Mutating a minibinder against a bacterial SCP2 domain-containing protein

Target sequence: MSADAVQVPSLEEFLTRHIAPRFAEQVKELEKRRVEIERQLADLQAAEGTIAWEIQGPEPIVRYANFSSGQMRIESEPTHPPVMTIVQTPEQWARFATGLSIPFGTDPRRPLGKSRLDRIKTLMGSVRFVLTGLEGGDLSCLIVFGDAPKEGEARVTITLPMSAVAEIQHGKLDPQAAFMQGKIKLAGDMGFAMQVGMTLLL

Starting binder sequence: DIREVFKSFSKKEKKQAKKLIGLFMFNDLPDVEWEELDDDEFVDTVEDIIKNPDDYGDAADKLESAFKFLAAFFKYLKKN

Co-folded model of the target and the binder:
């Protein structure tokens, strides 16, 4: 075997065949990324709607995240019927506010653009999320979609450890992998759980 | 293999998958009538989109994630 037995292409043939196309590929890839970024930005800018947060108690506190023109404004009045209401007791709120960095539905890796808000609008019912593995015991949060009742048993209860939530938020665990590993427990309406999981976790 | 996974779905699961994919992909692929597709058309459409990300952009990754999630969920329900 000789290293020199292989035909050596001309300099022009080599540059044309192997170098110039790589430059073209780089340009094409950047143009593709630019289009994708513009679509993602337009999705955020087109988001319109309201998400409500309610802290229960003798004097309940309600605040609204109102989406318009690429902005999320926190106000005391809604601009739209809320597509989703996050309901917590004062104790649940205090533990979320001091122990968690990002509540459900506001994960920066899963932004609340028009596409996601439109999917949330298709949901009707309530979900109770129960976070386990925390000091002080389990921590729950009720999420109400549409005008479903805030009282009574939730249509579905989703139970998972806080460690799994953190792994999903940090991109270390895909939601379907958490599910297949048995980290997520479901009770109630399985069809609704499936729709909620797709809407909130993907 | 998408075709083999979808073939393993029950009749009810296939119908539910078409409905949920449609709801999930509405803004990305508004012109696809997912629930009107027969089983072969559905699989062909899913395969075409997933295998051609240059043509479909973010929709390809979103659809693949949704299909995998549904497959995992149906498998979970069969074990429980």
């Amino acid at each position: 075997m000789s290293a020199d037995a292989v035909q050596v292409p001309s300099l022009e043939e080599f540059l044309t065949r192997h170098i110039a196309p790589r430059f073209a590929e780089q340009v094409k890839e950047l143009e593709k990324r630019r289009v994708e970024i513009e679509r993602q930005l337009a999705d955020l800018q087109a988001a319109e709607g309201t998400i409500a947060w309610e802290i229960q108690g003798p004097e309940p506190i309600v605040r609204y995240a109102n989406f318009s023109s690429g902005q999320m404004r926190i106000e005391s009045e809604p601009t739209h019927p809320p597509v989703m209401t996050i309901v917590q007791t004062p104790e649940q709120w205090a533990r979320f506010a001091t122990g968690l960095s990002i509540p459900f539905g506001t994960d920066p890796r899963r932004p609340l653009g028009k596409s996601r808000l439109d999917r949330i609008k298709t949901l009707m019912g309530s979900v109770r999320f129960v976070l386990t593995g925390l000091e002080g015991g389990d921590l729950s949060c009720l999420i109400v979609f549409g005008d479903a009742p805030k009282e009574g048993e939730a249509r579905v209860t989703i139970t998972l450890p806080m460690s799994a939530v953190a792994e999903i938020q940090h991109g270390k665990l895909d939601p379907q992998a958490a599910f297949m590993q048995g980290k997520i427990k479901l009770a109630g309406d399985m069809g609704f759980a499936m729709q909620v999981g797709m809407t909130l976790l993907l | 293999d998408i075709r083999e996974v979808f073939k393993s779905f029950s009749k009810k699961e296939k119908k539910q998958a078409k409905k949920l994919i449609g709801l999930f992909m509405f803004n990305d692929l508004p012109d696809v009538e997912w629930e009107e597709l027969d089983d072969d058309e559905f699989v062909d459409t899913v395969e075409d989109i997933i295998k051609n990300p240059d043509d479909y952009g973010d929709a390809a990754d979103k659809l693949e994630s949704a299909f995998k999630f549904l497959a995992a969920f149906f498998k979970y329900l069969k074990k429980n």

The site is a largely helical target surface, with a hydrophobic patch (F179, M180, L186, M190, M194, M198, L202) bordered by polar S115, D118 and R119. The 80-residue binder meets it mainly through helices 2 and 4. All structures and binding effects here are computed predictions, not measurements. Each variant is compared with the parent sequence, the best design up to that point.

1. Q: What does F24V do in binder helix 2? A: The variant ranks lower, and the parent sequence stays. F24 lies against target R119, M198 and L202, whereas valine reaches only M198. Binder N27 also shifts its hydrogen bond from target D118 to S115. The short side chain probably leaves too much of this surface uncovered.

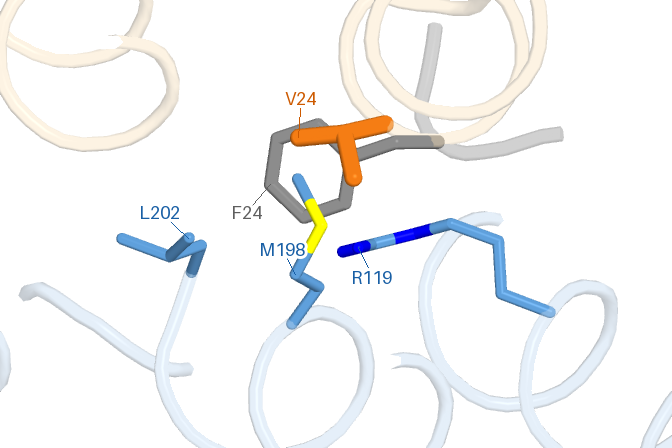
F24V beside target R119, M198 and L202, with the old side chain gray, the new one orange and target residues blue. The close-ups each come from a single predicted structure, whose polar contacts are dashed; only those that persist from model to model count as bonds in the text.

2. Q: How does F24Y fare? A: It is predicted to be neutral and is not adopted. Tyrosine covers the same target residues, R119, M198 and L202, suggesting that the ring does the work and the hydroxyl adds little.

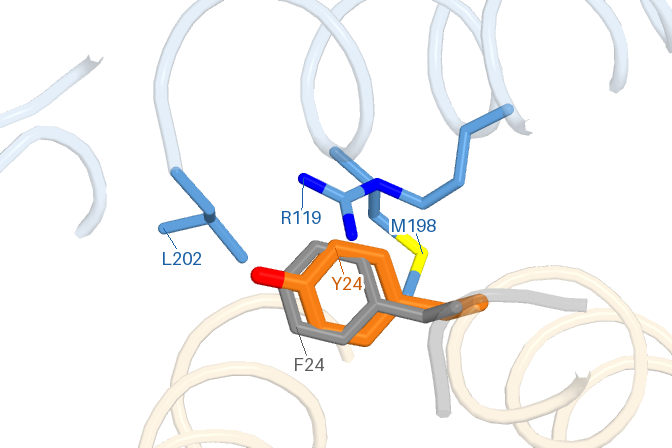
F24Y with target R119, M198 and L202.

3. Q: What happens with L23F+F69H? A: The pair is predicted to be severely damaging and is discarded. In the parent sequence, L23 only grazes target R119, T122 and Q195, while F69 in helix 4 rests on G197, M198 and L202. The variant cannot be placed reliably on the target, so its contacts are unknown. Polar histidine may suit that greasy surface poorly, but the two effects are not separated here.

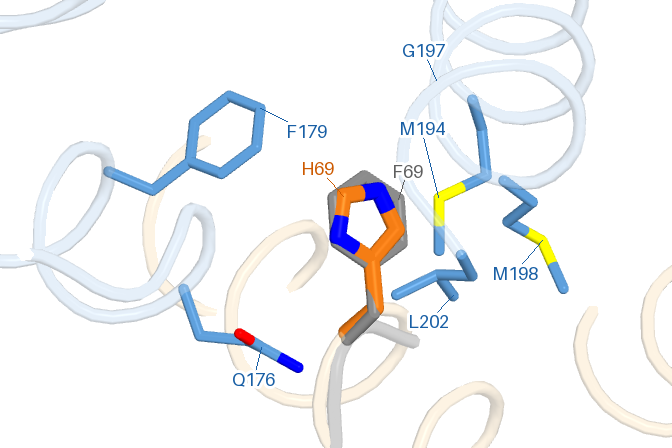
F69H near target F179, M194, G197, M198 and L202.

4. Q: What comes of Q16M+F26M? A: This variant ranks higher and becomes the parent sequence. In helix 2, F26 has no consistent target contact, but flexible M26 settles against target D118, R119 and T122. Q16 rests on target M194, whereas M16 only brushes it and G191. Binder Y76 also gains a hydrogen bond to the target's I184 backbone. The added surface at 26 is a plausible cause, though neither mutation is tested alone.

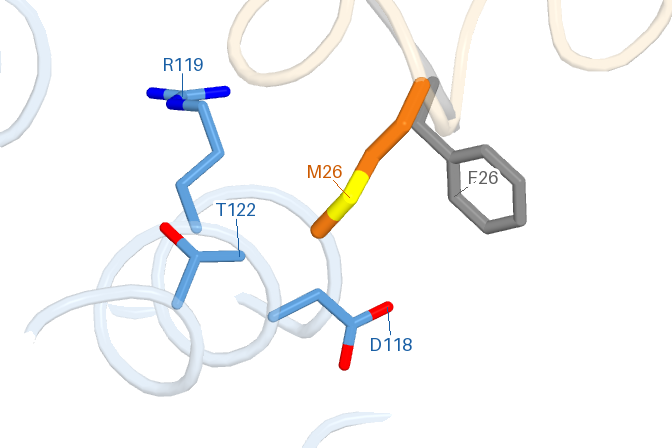
F26M with target D118, R119 and T122.

5. Q: Where does M16Y+N27H leave the design? A: It is predicted to diminish binding, so both mutations are dropped. Y16 sits more firmly on target G191 and M194 and hydrogen-bonds to the G191 backbone. H27 keeps asparagine's contact with target S115 and its hydrogen bond to D118. Binder M26 loses target T122, but otherwise the contacts do not explain the decline.

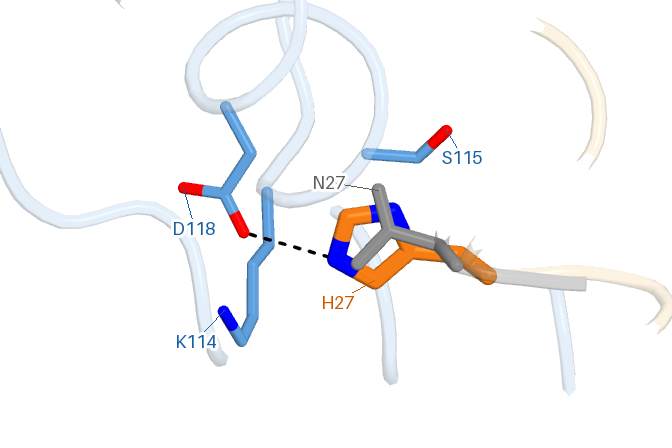
N27H beside target K114, S115 and D118.

6. Q: What is the effect of K68R+F73Y in helix 4? A: The variant ranks far lower and is set aside. Lysine and arginine at 68 both merely skim target Q176. F73 nestles among target F179, L186, A193 and M194; tyrosine loses A193 and hydrogen-bonds to the M190 backbone. Burying a hydroxyl in this hydrophobic pocket may cost more than the bond repays, although K68R could contribute. A new salt bridge from binder D28 to target R39 does not rescue the pair.

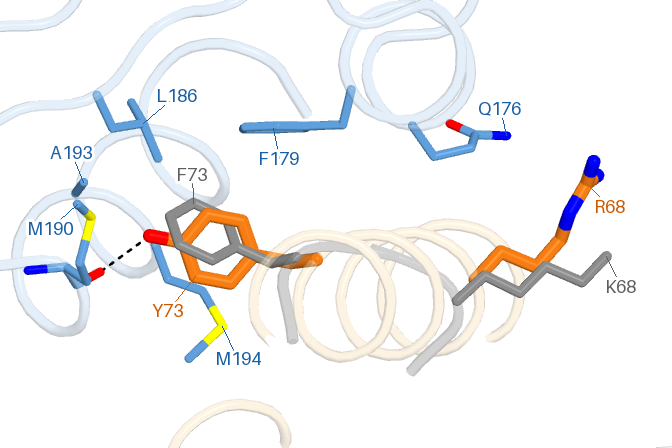
F73Y+K68R with target Q176, F179, L186, M190, A193 and M194.

7. Q: How does F24Y+L77S compare? A: It is predicted to be deleterious, and the parent sequence stands. Y24 keeps the ring's contacts and adds a hydrogen bond to the target's L202 backbone. In helix 4, small, polar S77 gives up leucine's contact with target M190, and neighbouring Y76 loses its hold on target L186. Since F24Y alone is neutral in variant 2, L77S is the likelier cause.

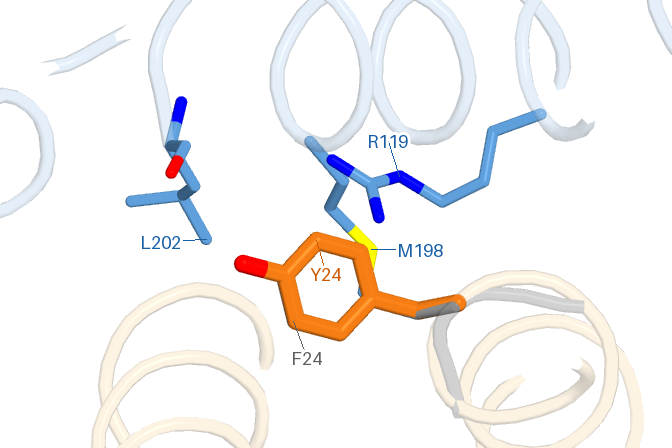
F24Y next to target R119, M198 and L202.

8. Q: And F24Y+S65Q? A: The ranking is essentially unchanged, and neither mutation is kept. Y24 again bonds to the target's L202 backbone, with no evident benefit. Position 65 in helix 4 stays at the fringe of L202 with either serine or glutamine.

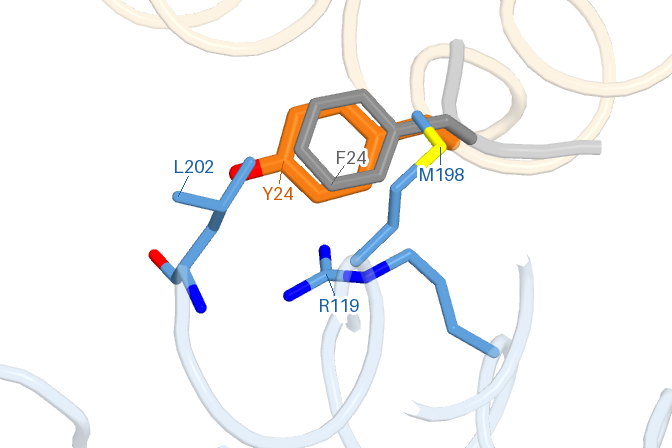
F24Y alongside target R119, M198 and L202.

9. Q: What follows from F69L+L70V? A: These mutations are predicted to diminish binding and are rejected. F69 spans target P175, F179, G197, M198 and L202; leucine loses G197 but picks up Q176 and M194. L70 touches target M194 and M198, while valine reaches only M198. Binder F73 also loses target F179, and M26 loses R119. Smaller side chains probably fill the central patch less snugly, though either mutation could be responsible.

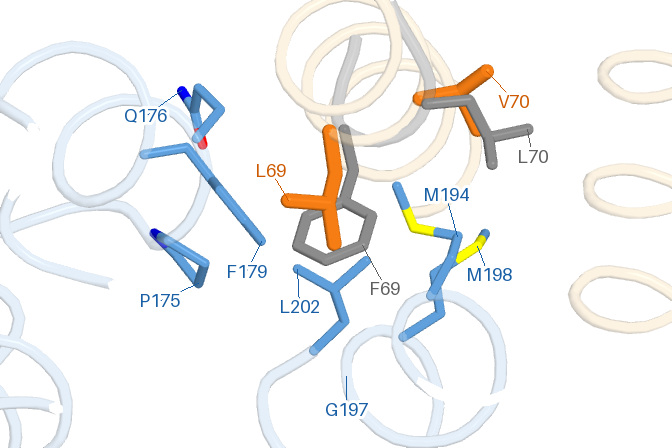
F69L+L70V among target P175, Q176, F179, M194, G197, M198 and L202.

10. Q: What does M26L+L77F bring? A: It ranks lower and is not carried forward. Branched L26 loses methionine's steady contacts with target D118, R119 and T122, perhaps for lack of reach. F77 still meets target M190, but nearby binder F73 loses A193, and Y76 loses its hydrogen bond to the L186 backbone. Lost coverage at 26 and crowding at 77 are both possible reasons.

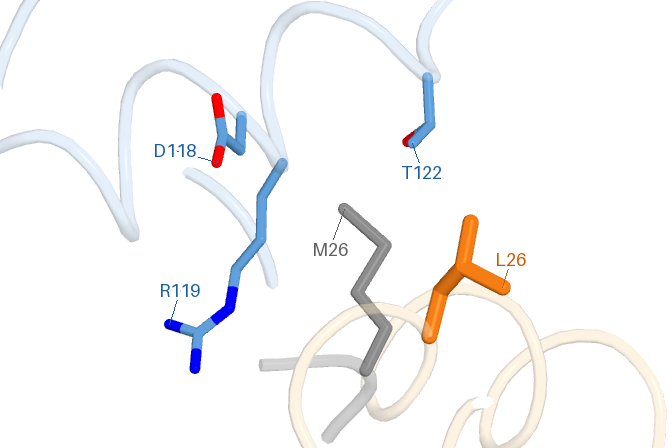
M26L with target D118, R119 and T122.

11. Q: What does L20G do in helix 2? A: It is predicted to boost binding and joins the parent sequence. L20 lies against target M194, Q195 and M198, whereas glycine only comes close to the two methionines. Binder F73 gains target M190, and Y76 loses its bond to the I184 backbone. The contacts offer no clear explanation, and glycine usually destabilizes helices. Possibly, removing bulk lets the binder sit more comfortably.

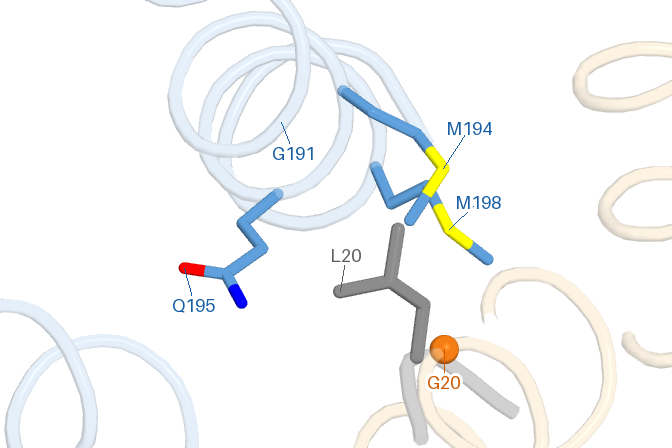
L20G near target G191, M194, Q195 and M198.

12. Q: How does F24Y behave with G20 in place? A: It is predicted to be tolerated, without a gain, so F24 stays. Both rings cover target R119, M198 and L202, and tyrosine's bond to the L202 backbone again makes no apparent difference.

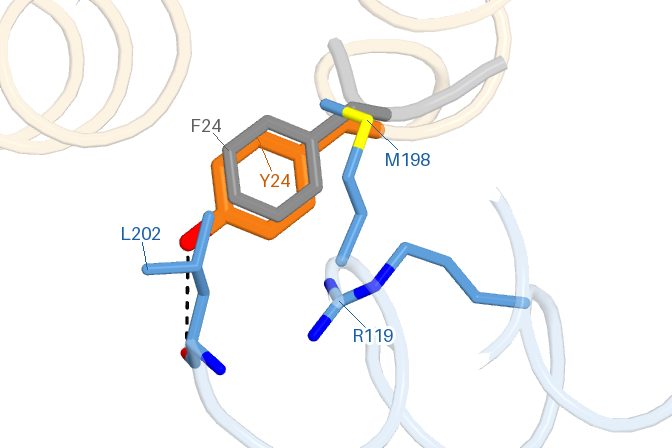
F24Y against target R119, M198 and L202.

13. Q: What about K79R, near the end of helix 4? A: The prediction is neutral, and the parent sequence is retained. Neither side chain has a lasting target contact, and the positive charge is preserved, which probably explains the indifference.

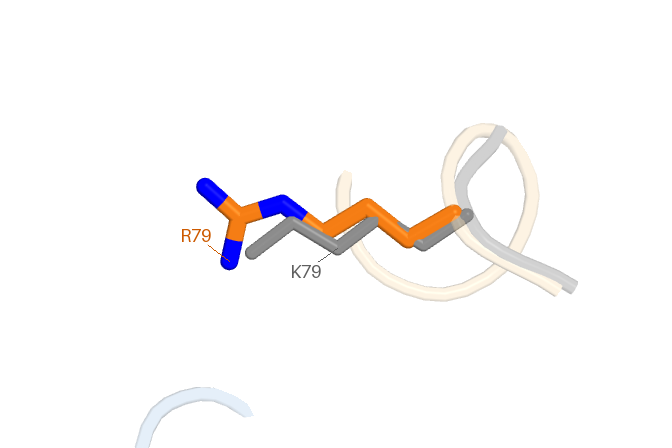
K79R, with no target residue close enough to be drawn.

14. Q: What results from L23F+F24Y? A: The pair is predicted to be advantageous and forms the new parent sequence. L23 only grazes target R119, but the larger F23 lies against R119, L123 and Q195, offering a flat face to their nonpolar parts. Y24 keeps phenylalanine's contacts. Elsewhere, binder Y76 gains target K185 and F74 loses M194. Because F24Y alone is neutral on the same parent, L23F probably supplies the gain. That also casts suspicion on F69H in variant 3, although the background differs.

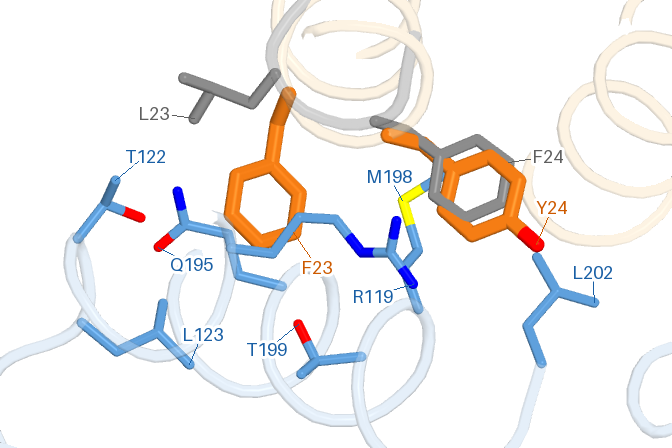
L23F+F24Y with target R119, T122, L123, Q195, M198, T199 and L202.

15. Q: How does M16L+S65R turn out? A: It ranks level with the parent sequence, which stays. L16, like methionine, only brushes target M194. R65 keeps serine's glancing contact with target L202 and just reaches R109, while binder K62 comes near the like-charged target R119. Both mutated positions seem too peripheral for these swaps to matter much.

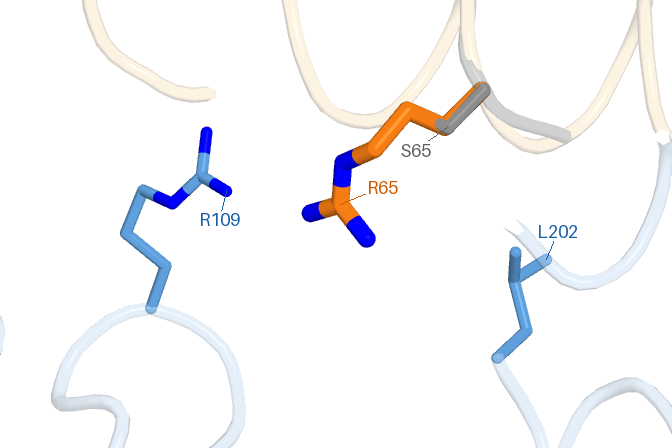
S65R near target R109 and L202.

The best design is variant 14, which carries Q16M+L20G+L23F+F24Y+F26M. It ranks far higher than the starting binder, and its interface is modelled with confidence.

Final binder sequence: DIREVFKSFSKKEKKMAKKGIGFYMMNDLPDVEWEELDDDEFVDTVEDIIKNPDDYGDAADKLESAFKFLAAFFKYLKKN

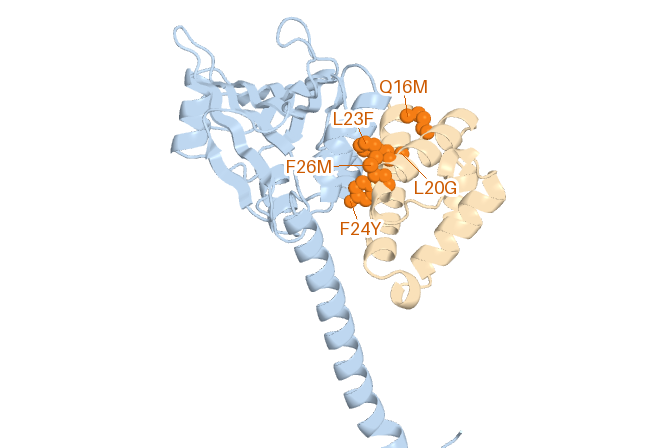
The final complex, with the target pale blue, the binder pale orange and side chains that differ from the start as orange spheres.

For this target, the predictions favor a hydrophobic helix 4 over the methionine-rich patch. Binder F69 and L70 cover the area around target M198, F73 fills the pocket between F179, L186 and M194, and L77 meets M190. Binder A72, K75 and Y76 extend the interface over target Q176, M180 and L186, and D54 forms a salt bridge with target K32, though these positions go untested.

On binder helix 2, the predictions favor glycine over leucine at 20, phenylalanine at 23, and either phenylalanine or tyrosine at 24. Flexible methionine at 26 appears to suit target D118 and R119, with binder N27 hydrogen-bonding to D118.

Avoid shrinking position 24 to valine. Paired mutations also warn, less directly, against polar groups at 69, 73 or 77, smaller side chains at 69 and 70, and the combinations M16Y+N27H and M26L+L77F. An extra hydrogen bond does not by itself improve predicted binding here, and the swaps tried at peripheral positions 65 and 79 bring no gain.